The starting design is a nanobody that sits with its CDR1 and CDR2 loops against a helical face of the target and its CDR3 beside the target's N-terminus. The target is a type II toxin-antitoxin system RelE/ParE family toxin from unclassified Candidatus Altiarchaeales, possibly just one domain of it. Every structure here, like every gain, loss or tie, is computed rather than measured.

Target sequence: MFTIIPGPGAKKFLKNLNKKIRERILNKIRGLSENPRPIGSIKVVGEKDTYRIRIGDYRVLYEIYYDREIILVAKIDRRDRIYG

Starting nanobody: QVQLQESGGGLVQPGGSLRLSCTASESLWNLYAMGWYRQISGKERELVARIKWASGDTDYSDSVKGRFTITRDNTKNTVYLQMNSLKRGDTAVYYCNAQISEKSGKEDIWGQGTQVTVSS

Co-folded model of the target and the binder:
């Protein structure tokens, strides 16, 4: 079972969201503890043990440290930012 | 420190209903499950109902299946136990529990307990 550790940027991003959206994203992140590569997770090319999952319009970037049994949630953003 | 705030206990006649609620003081990144245990006088604390927070999967003791229903509200950090068709054997102190995942496994956070008494 992996320990979920929020990176400071991811933590700030979630704190600024509507509570309903924030809890929906956070609950998907919690599922990584038992299943670090769920159906729909995509490996990030060129990065060691780094993956991305989508929740609605949002994306979560995370890194798996197998030897320490931790998952670092590195970044969360909104996928529909085209000009921002 | 995360605290669990429980409510909903009391005195009820056999066949009656009660609804317990339990709210965690904050949203936890590493929350695994929430649920209810009970302690019947003179016995060990036993599982009543549990819900895994990420999946919504539920687990019930055989003695309460079909009578008790556990549900959750993610946005309120709250778990509910609907207790129907209560029997005298359901008299106990009911403890809210939250399980969090830590490096060494799961850890338990306990509420203070609420008395449920089924008596005519």
């Amino acid at each position: 079972m992996f320990t979920i550790i929020p990176g400071p940027g991811a933590k700030k991003f979630l704190k600024n969201l509507n509570k309903k959206i924030r809890e929906r994203i956070l609950n998907k992140i919690r599922g990584l503890s038992e299943n670090p590569r769920p159906i729909g997770s995509i490996k990030v090319v060129g990065e060691k043990d780094t993956y991305r999952i989508r929740i609605g319009d949002y994306r979560v970037l995370y890194e798996i440290y197998y030897d320490r049994e931790i998952i670092l949630v590195a970044k969360i953003d909104r996928r529909d930012r085209i000009y921002g | 420190q995360v605290q669990l705030q429980e409510s909903g206990g009391g005195l009820v006649q056999p066949g009656g209903s009660l609804r317990l609620s339990c709210t965690a003081s904050e949203s936890l990144w590493n929350l695994y499950a929430m649920g209810w245990y009970r302690q019947i006088s003179g016995k060990e604390r036993e599982l009543v109902a549990r819900i895994k927070w990420a999946s919504g999967d539920t687990d019930y003791s055989d003695s309460v299946k079909g009578r008790f229903t556990i549900t959750r509200d993610n946005t309120k950090n709250t778990v509910y136990l609907q207790m129907n068709s209560l029997k005298r054997g359901d008299t106990a102190v009911y403890y809210c529990n939250a399980q969090i995942s830590e490096k060494s496994g799961k850890e338990d956070i306990w509420g203070q307990g609420t008395q449920v008494t089924v008596s005519s």

Numbering is sequential along each chain, not by an antibody scheme. In CDR1, Ser27 hydrogen-bonds to target Glu23 and Arg30, Trp29 nestles among target Pro6, Leu14, Leu26, Ile29 and Val73, and Tyr32 meets target Met1 and Glu34. In CDR2, Trp53 and Ala54 lie against target Arg30, their backbones bonding to target Asn27. Framework Thr75 reaches target Lys19 and Lys20, while Ser101 and Lys106 of CDR3 touch target Met1.

Each design edits the incumbent, the best nanobody so far, and is compared with it.

What binding outcome is expected from Tyr32Asn with Ser101Thr?

Prediction: Likely impaired relative to the incumbent. Tyr32 lies against target Met1 and Glu34, hydrogen-bonding to the latter, and Ser101 also touches Met1. Asparagine is shorter than tyrosine and threonine adds a branch, but the variant cannot be placed reliably, so neither effect can be traced.

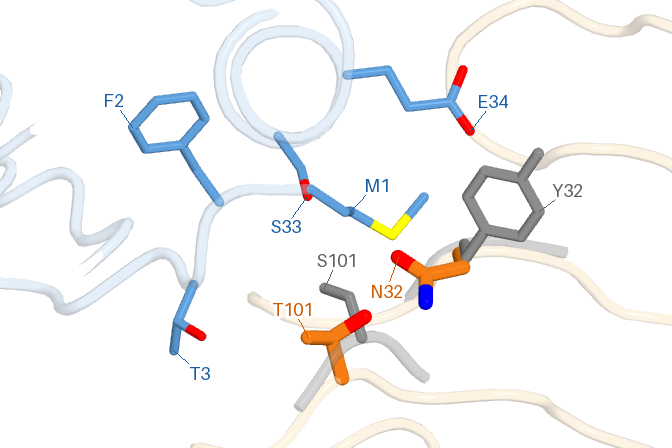
Ser101Thr and Tyr32Asn near target Met1, Thr3 and Glu34, with old side chains gray, new ones orange and target residues blue. These views use one predicted model apiece and draw its polar contacts as dashes; only those that persist from model to model count as bonds in the text.

Would Ser27Val with Ser101Met compromise the nanobody's hold?

Prediction: Yes, likely compromising it. Valine lacks the hydroxyl that lets Ser27 bond to target Glu23 and Arg30, and methionine brings a longer chain beside target Met1. With no dependable pose, either could be responsible.

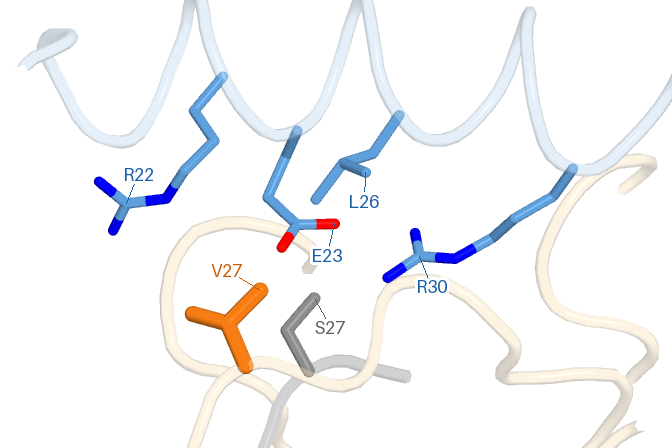
Ser27Val beside target Glu23, Leu26 and Arg30.

Do Ser101Val and Lys103Gln weaken or strengthen the grip?

Prediction: They strengthen it greatly, and this becomes the incumbent. Val101 keeps the contact with target Met1, offering a nonpolar partner for a nonpolar side chain. Where Lys103 only grazes target Thr3, Gln103 bonds to it through its backbone and rests against Thr3 and Ile70. CDR3 appears better seated, though the credit belongs to the pair.

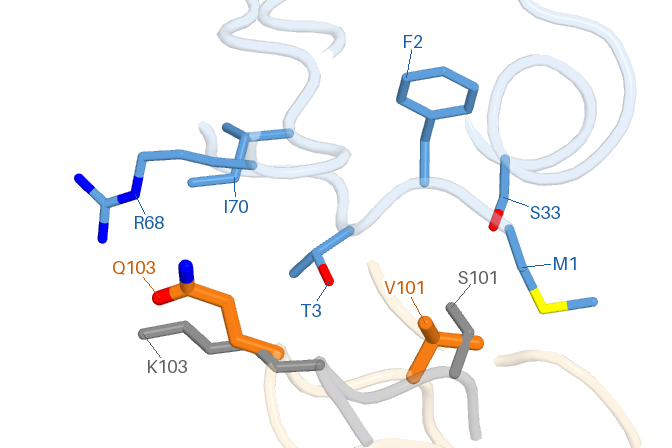
Ser101Val and Lys103Gln near target Met1, Thr3 and Ile70.

Up, down or flat: binding after Leu28Thr and Gly105Arg?

Prediction: Up, and both edits carry forward. Thr28 keeps leucine's backbone hydrogen bond to target Arg30, and position 105 has no lasting contact before or after. The changes lie nearby: binder Leu31 now meets Arg30, and Ser104 bonds to target Thr3 and the Met1 backbone. Meanwhile, binder Glu102 loses a backbone bond to Thr3, and Gln103 eases away from Thr3 and Ile70. The benefit may come from loop rearrangement.

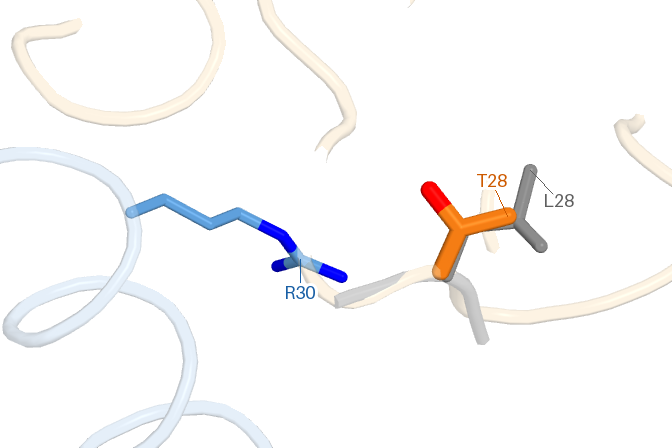
Leu28Thr beside target Arg30.

Is the Asp57Ser, Lys106Pro variant an improvement over the incumbent?

Prediction: No, it is a large step backward. Asp57 in CDR2 has no regular target partner, while Lys106 leans on target Met1. Proline restricts the backbone and removes a positive charge, but the new pose is too uncertain to reveal a cause.

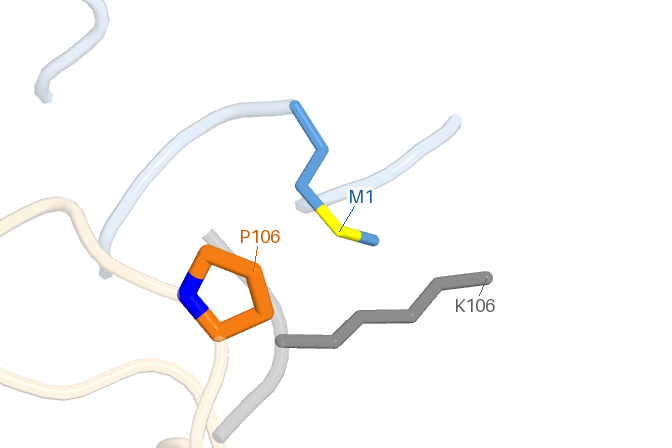
Lys106Pro near target Met1, with the variant laid onto the earlier design's pose.

What is the expected outcome of Ser104Gly with Lys106Pro?

Prediction: Likely much impaired. Ser104 bonds to target Thr3 and the backbones of Met1 and Glu69, whereas Gly104 merely brushes target Leu72. Position 106 moves from Met1 to target Tyr65 and Arg68, and framework Thr75 loses its bond to target Lys19. The binder seems to have shifted, perhaps because CDR3 has lost an anchor.

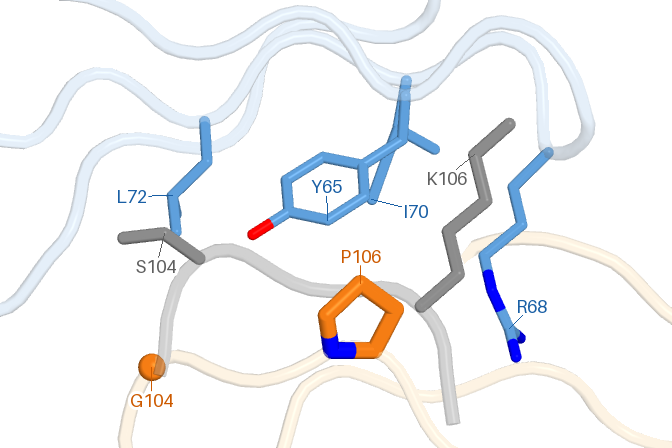
Ser104Gly and Lys106Pro near target Tyr65, Arg68 and Leu72, with the old binder laid onto the new pose.

Would Tyr32Ala with Glu102Gln compromise the hold?

Prediction: Unlikely; the hold probably stays about the same, and the incumbent remains. Ala32 gives up tyrosine's contacts with target Met1 and Glu34, while position 102 still only skims target Thr3. Binder Lys106, however, gains a salt bridge to Glu34. That may compensate, suggesting that this carboxylate can accept different partners.

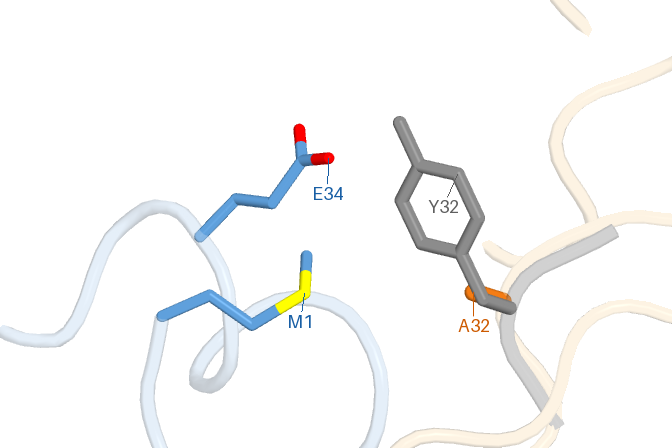
Tyr32Ala beside target Met1 and Glu34.

Do Leu31Ile, Tyr32Leu and Val101Ile weaken or strengthen the grip?

Prediction: They weaken it sharply. Ile31 still meets target Arg30, and Ile101 reaches target Thr3 as well as Met1. Leu32 stays against Met1 and Glu34 but cannot hydrogen-bond to the carboxylate. Binder Trp29 also loses target Ala10, and Ser104 loses its Met1 bond and its fit against target Glu69. Even conservative nonpolar edits can apparently unsettle neighboring contacts.

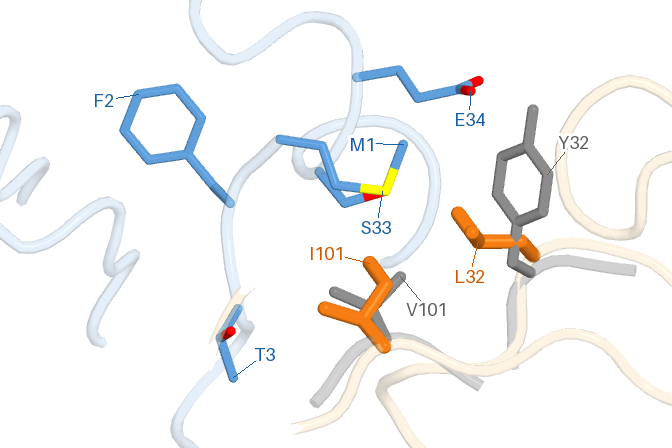
Val101Ile and Tyr32Leu near target Met1, Thr3 and Glu34.

Up, down or flat: binding after Thr28Asp and Trp53Tyr?

Prediction: Far down, with no trustworthy placement. In the incumbent, Thr28 bonds to target Arg30 through its backbone, while Trp53 covers Arg30 and makes a backbone bond to target Asn27. Aspartate might seem a natural partner for arginine, but any attraction fails to carry this pair. Tyrosine's smaller ring may also cover Arg30 less well.

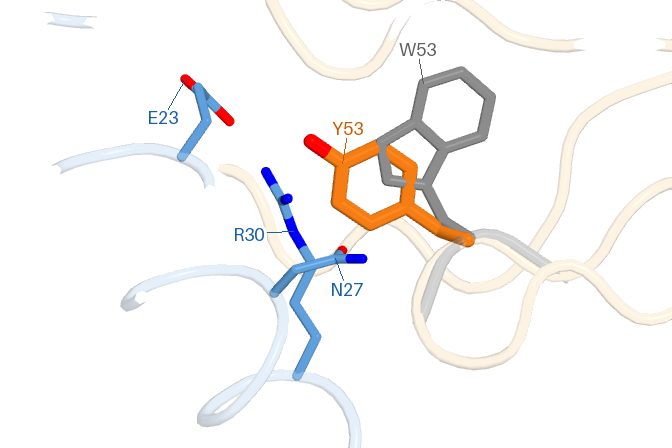
Trp53Tyr near target Asn27 and Arg30, with the variant laid onto the earlier design's pose.

Is the Ser27Arg, Trp29Tyr, Trp53Tyr variant an improvement?

Prediction: No, it is a major setback, and its pose is unresolved. Arginine puts bulk and positive charge where Ser27 bonds to target Glu23 and Arg30. Tyrosine may underfill the largely hydrophobic hollow that Trp29 occupies, lined by target residues including Leu14, Leu26 and Val73. The ring over Arg30 shrinks too, so no single edit can be blamed.

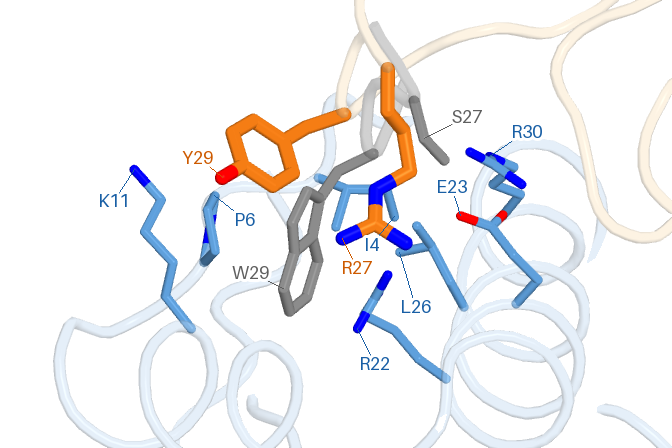
Trp29Tyr and Ser27Arg near target Pro6, Glu23, Leu26 and Arg30, with the variant laid onto the earlier design's pose.

What outcome is expected from Asp57Ser, Lys106Pro and Asp108Asn together?

Prediction: Likely improved, making this the incumbent. Pro106 touches target Met1 as lysine did, and positions 57 and 108 have no persistent target contact in either form. The same design without Asp108Asn fares much worse, so that edit makes the difference in this background. The contacts do not explain why; removing the charge may alter how CDR3 settles.

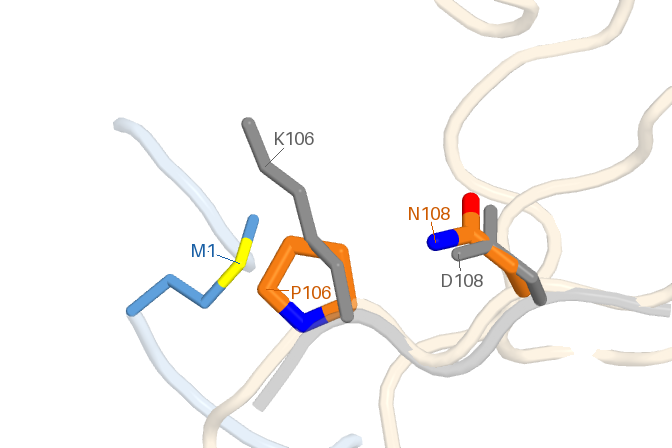
Lys106Pro and Asp108Asn, with target Met1.

Would Trp53Leu with Ala54Thr compromise the hold?

Prediction: Yes, probably severely. Both original residues lie against target Arg30, and the Trp53 backbone bonds to target Asn27. Leucine removes a flat aromatic surface suited to arginine, and threonine could crowd the space alanine fills. Without a reliable pose, both explanations are tentative.

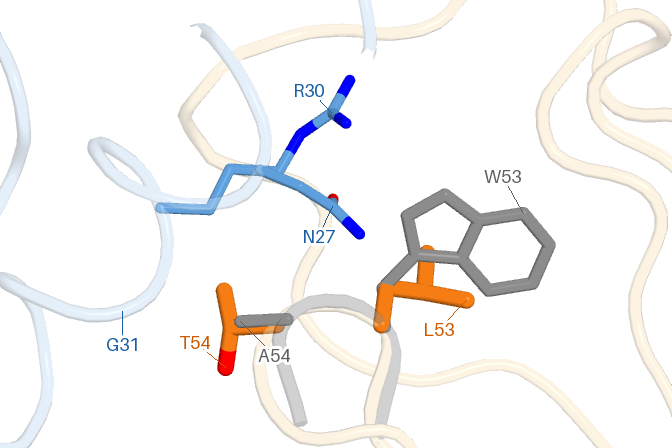
Ala54Thr and Trp53Leu near target Asn27, Arg30 and Gly31, with the variant laid onto the earlier design's pose.

Do Ser27Gly and Tyr32Leu weaken or strengthen the grip?

Prediction: They weaken it greatly. Gly27 loses serine's hydrogen bonds to target Glu23 and Arg30, keeping only a faint touch on Arg30. Leu32 retains target Met1 but lets go of Glu34, and binder Trp53 loses its backbone bond to target Asn27. The polar attachments along this helical face appear to loosen together.

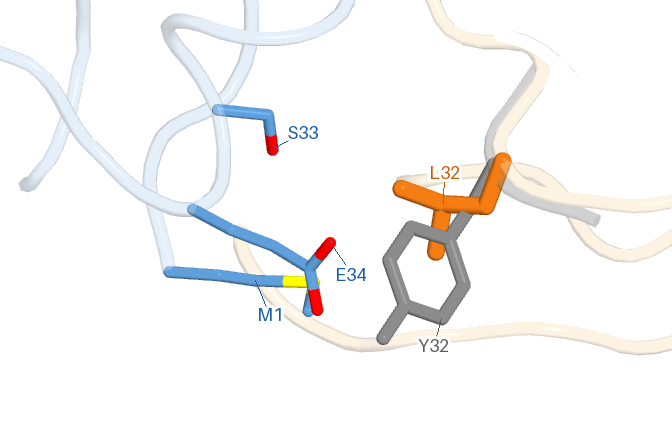
Tyr32Leu beside target Met1, Ser33 and Glu34.

Up, down or flat: binding after Thr28Ile, Tyr32Thr and Gln103Arg?

Prediction: Steeply down, and the binder's position is uncertain. Thr28 bonds to target Arg30 through its backbone, which isoleucine could also do, and Gln103 by now scarcely meets target Thr3. Threonine at 32 probably falls short of target Glu34, but the tolerated Tyr32Ala design warns against blaming size alone.

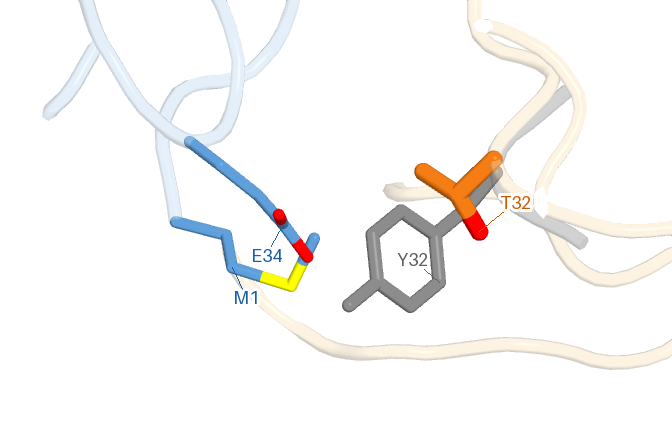
Tyr32Thr beside target Met1 and Glu34.

Is the Ser27Ala, Ser104Met variant an improvement?

Prediction: No, it is a long step back. Ser27 bonds to target Glu23 and Arg30, while Ser104 bonds to target Thr3 through its backbone and to the target Glu69 backbone through its side chain. Neither replacement has a hydroxyl. That is a plausible cause, although no credible pose emerges to check it.

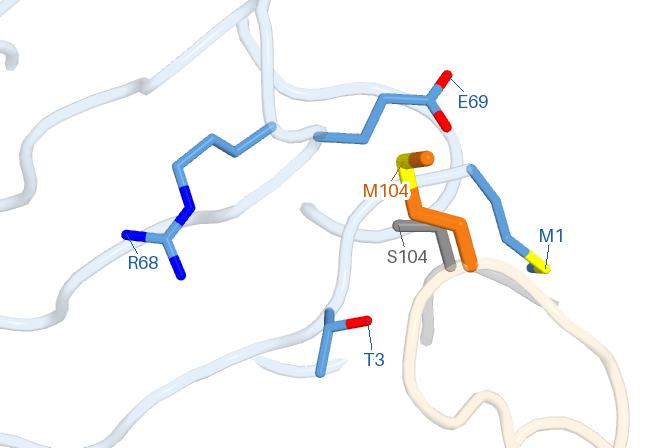
Ser104Met near target Thr3, Arg68 and Glu69, with the variant laid onto the earlier design's pose.

What is the expected outcome of Ser27Leu, Glu102Asp and Ser104Val?

Prediction: Likely badly impaired, with the placement in doubt. Glu102 has only a glancing contact with target Thr3, and aspartate keeps its charge. The likelier culprits are the branched, nonpolar replacements for the serines, whose side chains cannot hydrogen-bond to target Glu23, Arg30 or the Glu69 backbone.

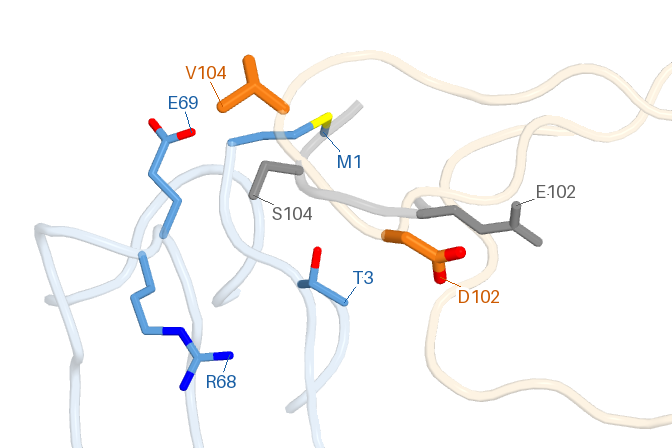
Ser104Val and Glu102Asp near target Met1, Thr3 and Glu69, with the variant laid onto the earlier design's pose.

Would Val101Asn, Ser104Gly and Pro106Lys compromise the hold?

Prediction: Yes, likely by a wide margin. Asn101 keeps target Met1 and trades valine's contact with Thr3 for hydrogen bonds to target Ser33 and the Phe2 backbone. Lys106 still touches Met1, and binder Ala54 regains a backbone bond to target Asn27. Gly104, though, keeps only its backbone bond to Thr3 and loses target Glu69. The new bonds may not repay that loss or the cost of stripping water from asparagine.

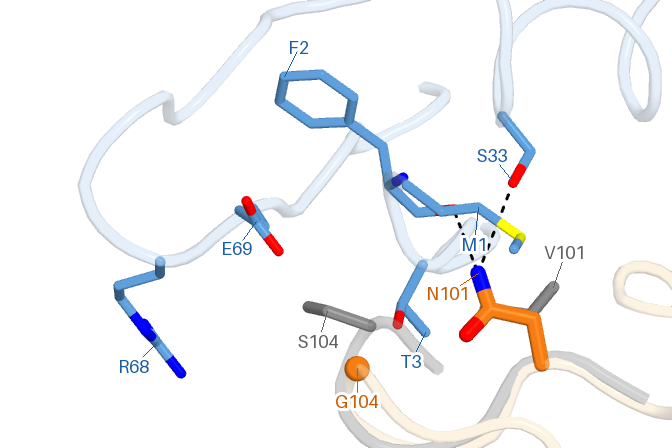
Val101Asn and Ser104Gly near target Phe2, Thr3, Ser33 and Glu69.

The best design overall carries Leu28Thr, Asp57Ser, Ser101Val, Lys103Gln, Gly105Arg, Lys106Pro and Asp108Asn. It is predicted to bind far better than the start, through a confidently modelled interface.

Final nanobody: QVQLQESGGGLVQPGGSLRLSCTASESTWNLYAMGWYRQISGKERELVARIKWASGSTDYSDSVKGRFTITRDNTKNTVYLQMNSLKRGDTAVYYCNAQIVEQSRPENIWGQGTQVTVSS

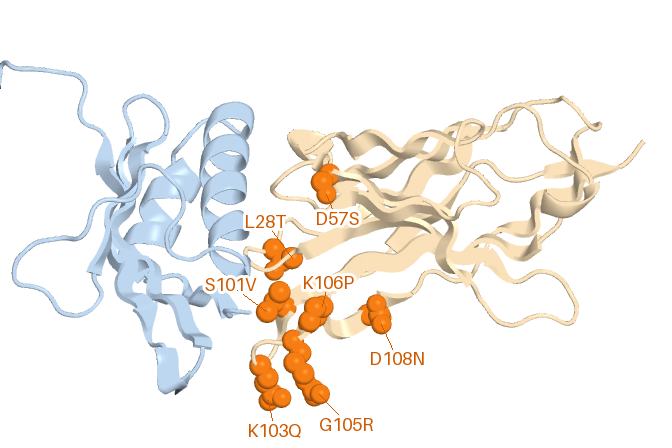
The whole final complex, with the target pale blue, the binder pale orange and side chains that differ from the start as orange spheres.

The predictions favor a large aromatic residue, Trp29, in the target hollow around Ile4, Pro6, Leu14, Leu26, Ile29 and Val73. They favor surrounding target Arg30 with binder Leu31, Trp53 and Ala54, with Ser27 bonding to both it and Glu23. Target Glu34 appears to want a hydrogen-bond donor or positive charge, finally supplied by binder Tyr32 and Lys52. At the target's N-terminus, compact nonpolar Val101 and Pro106 cover Met1, the proline succeeding only alongside Asn108, while small, polar Ser104 links target Thr3 and Glu69.

Because edits always come in groups, most single-position preferences remain inferences. Still, every design that replaces Ser27, Trp29, Trp53 or Ser104 is predicted to bind worse, so the predictions favor avoiding the loss of those small hydroxyls and broad rings, and keeping a polar partner for target Glu34.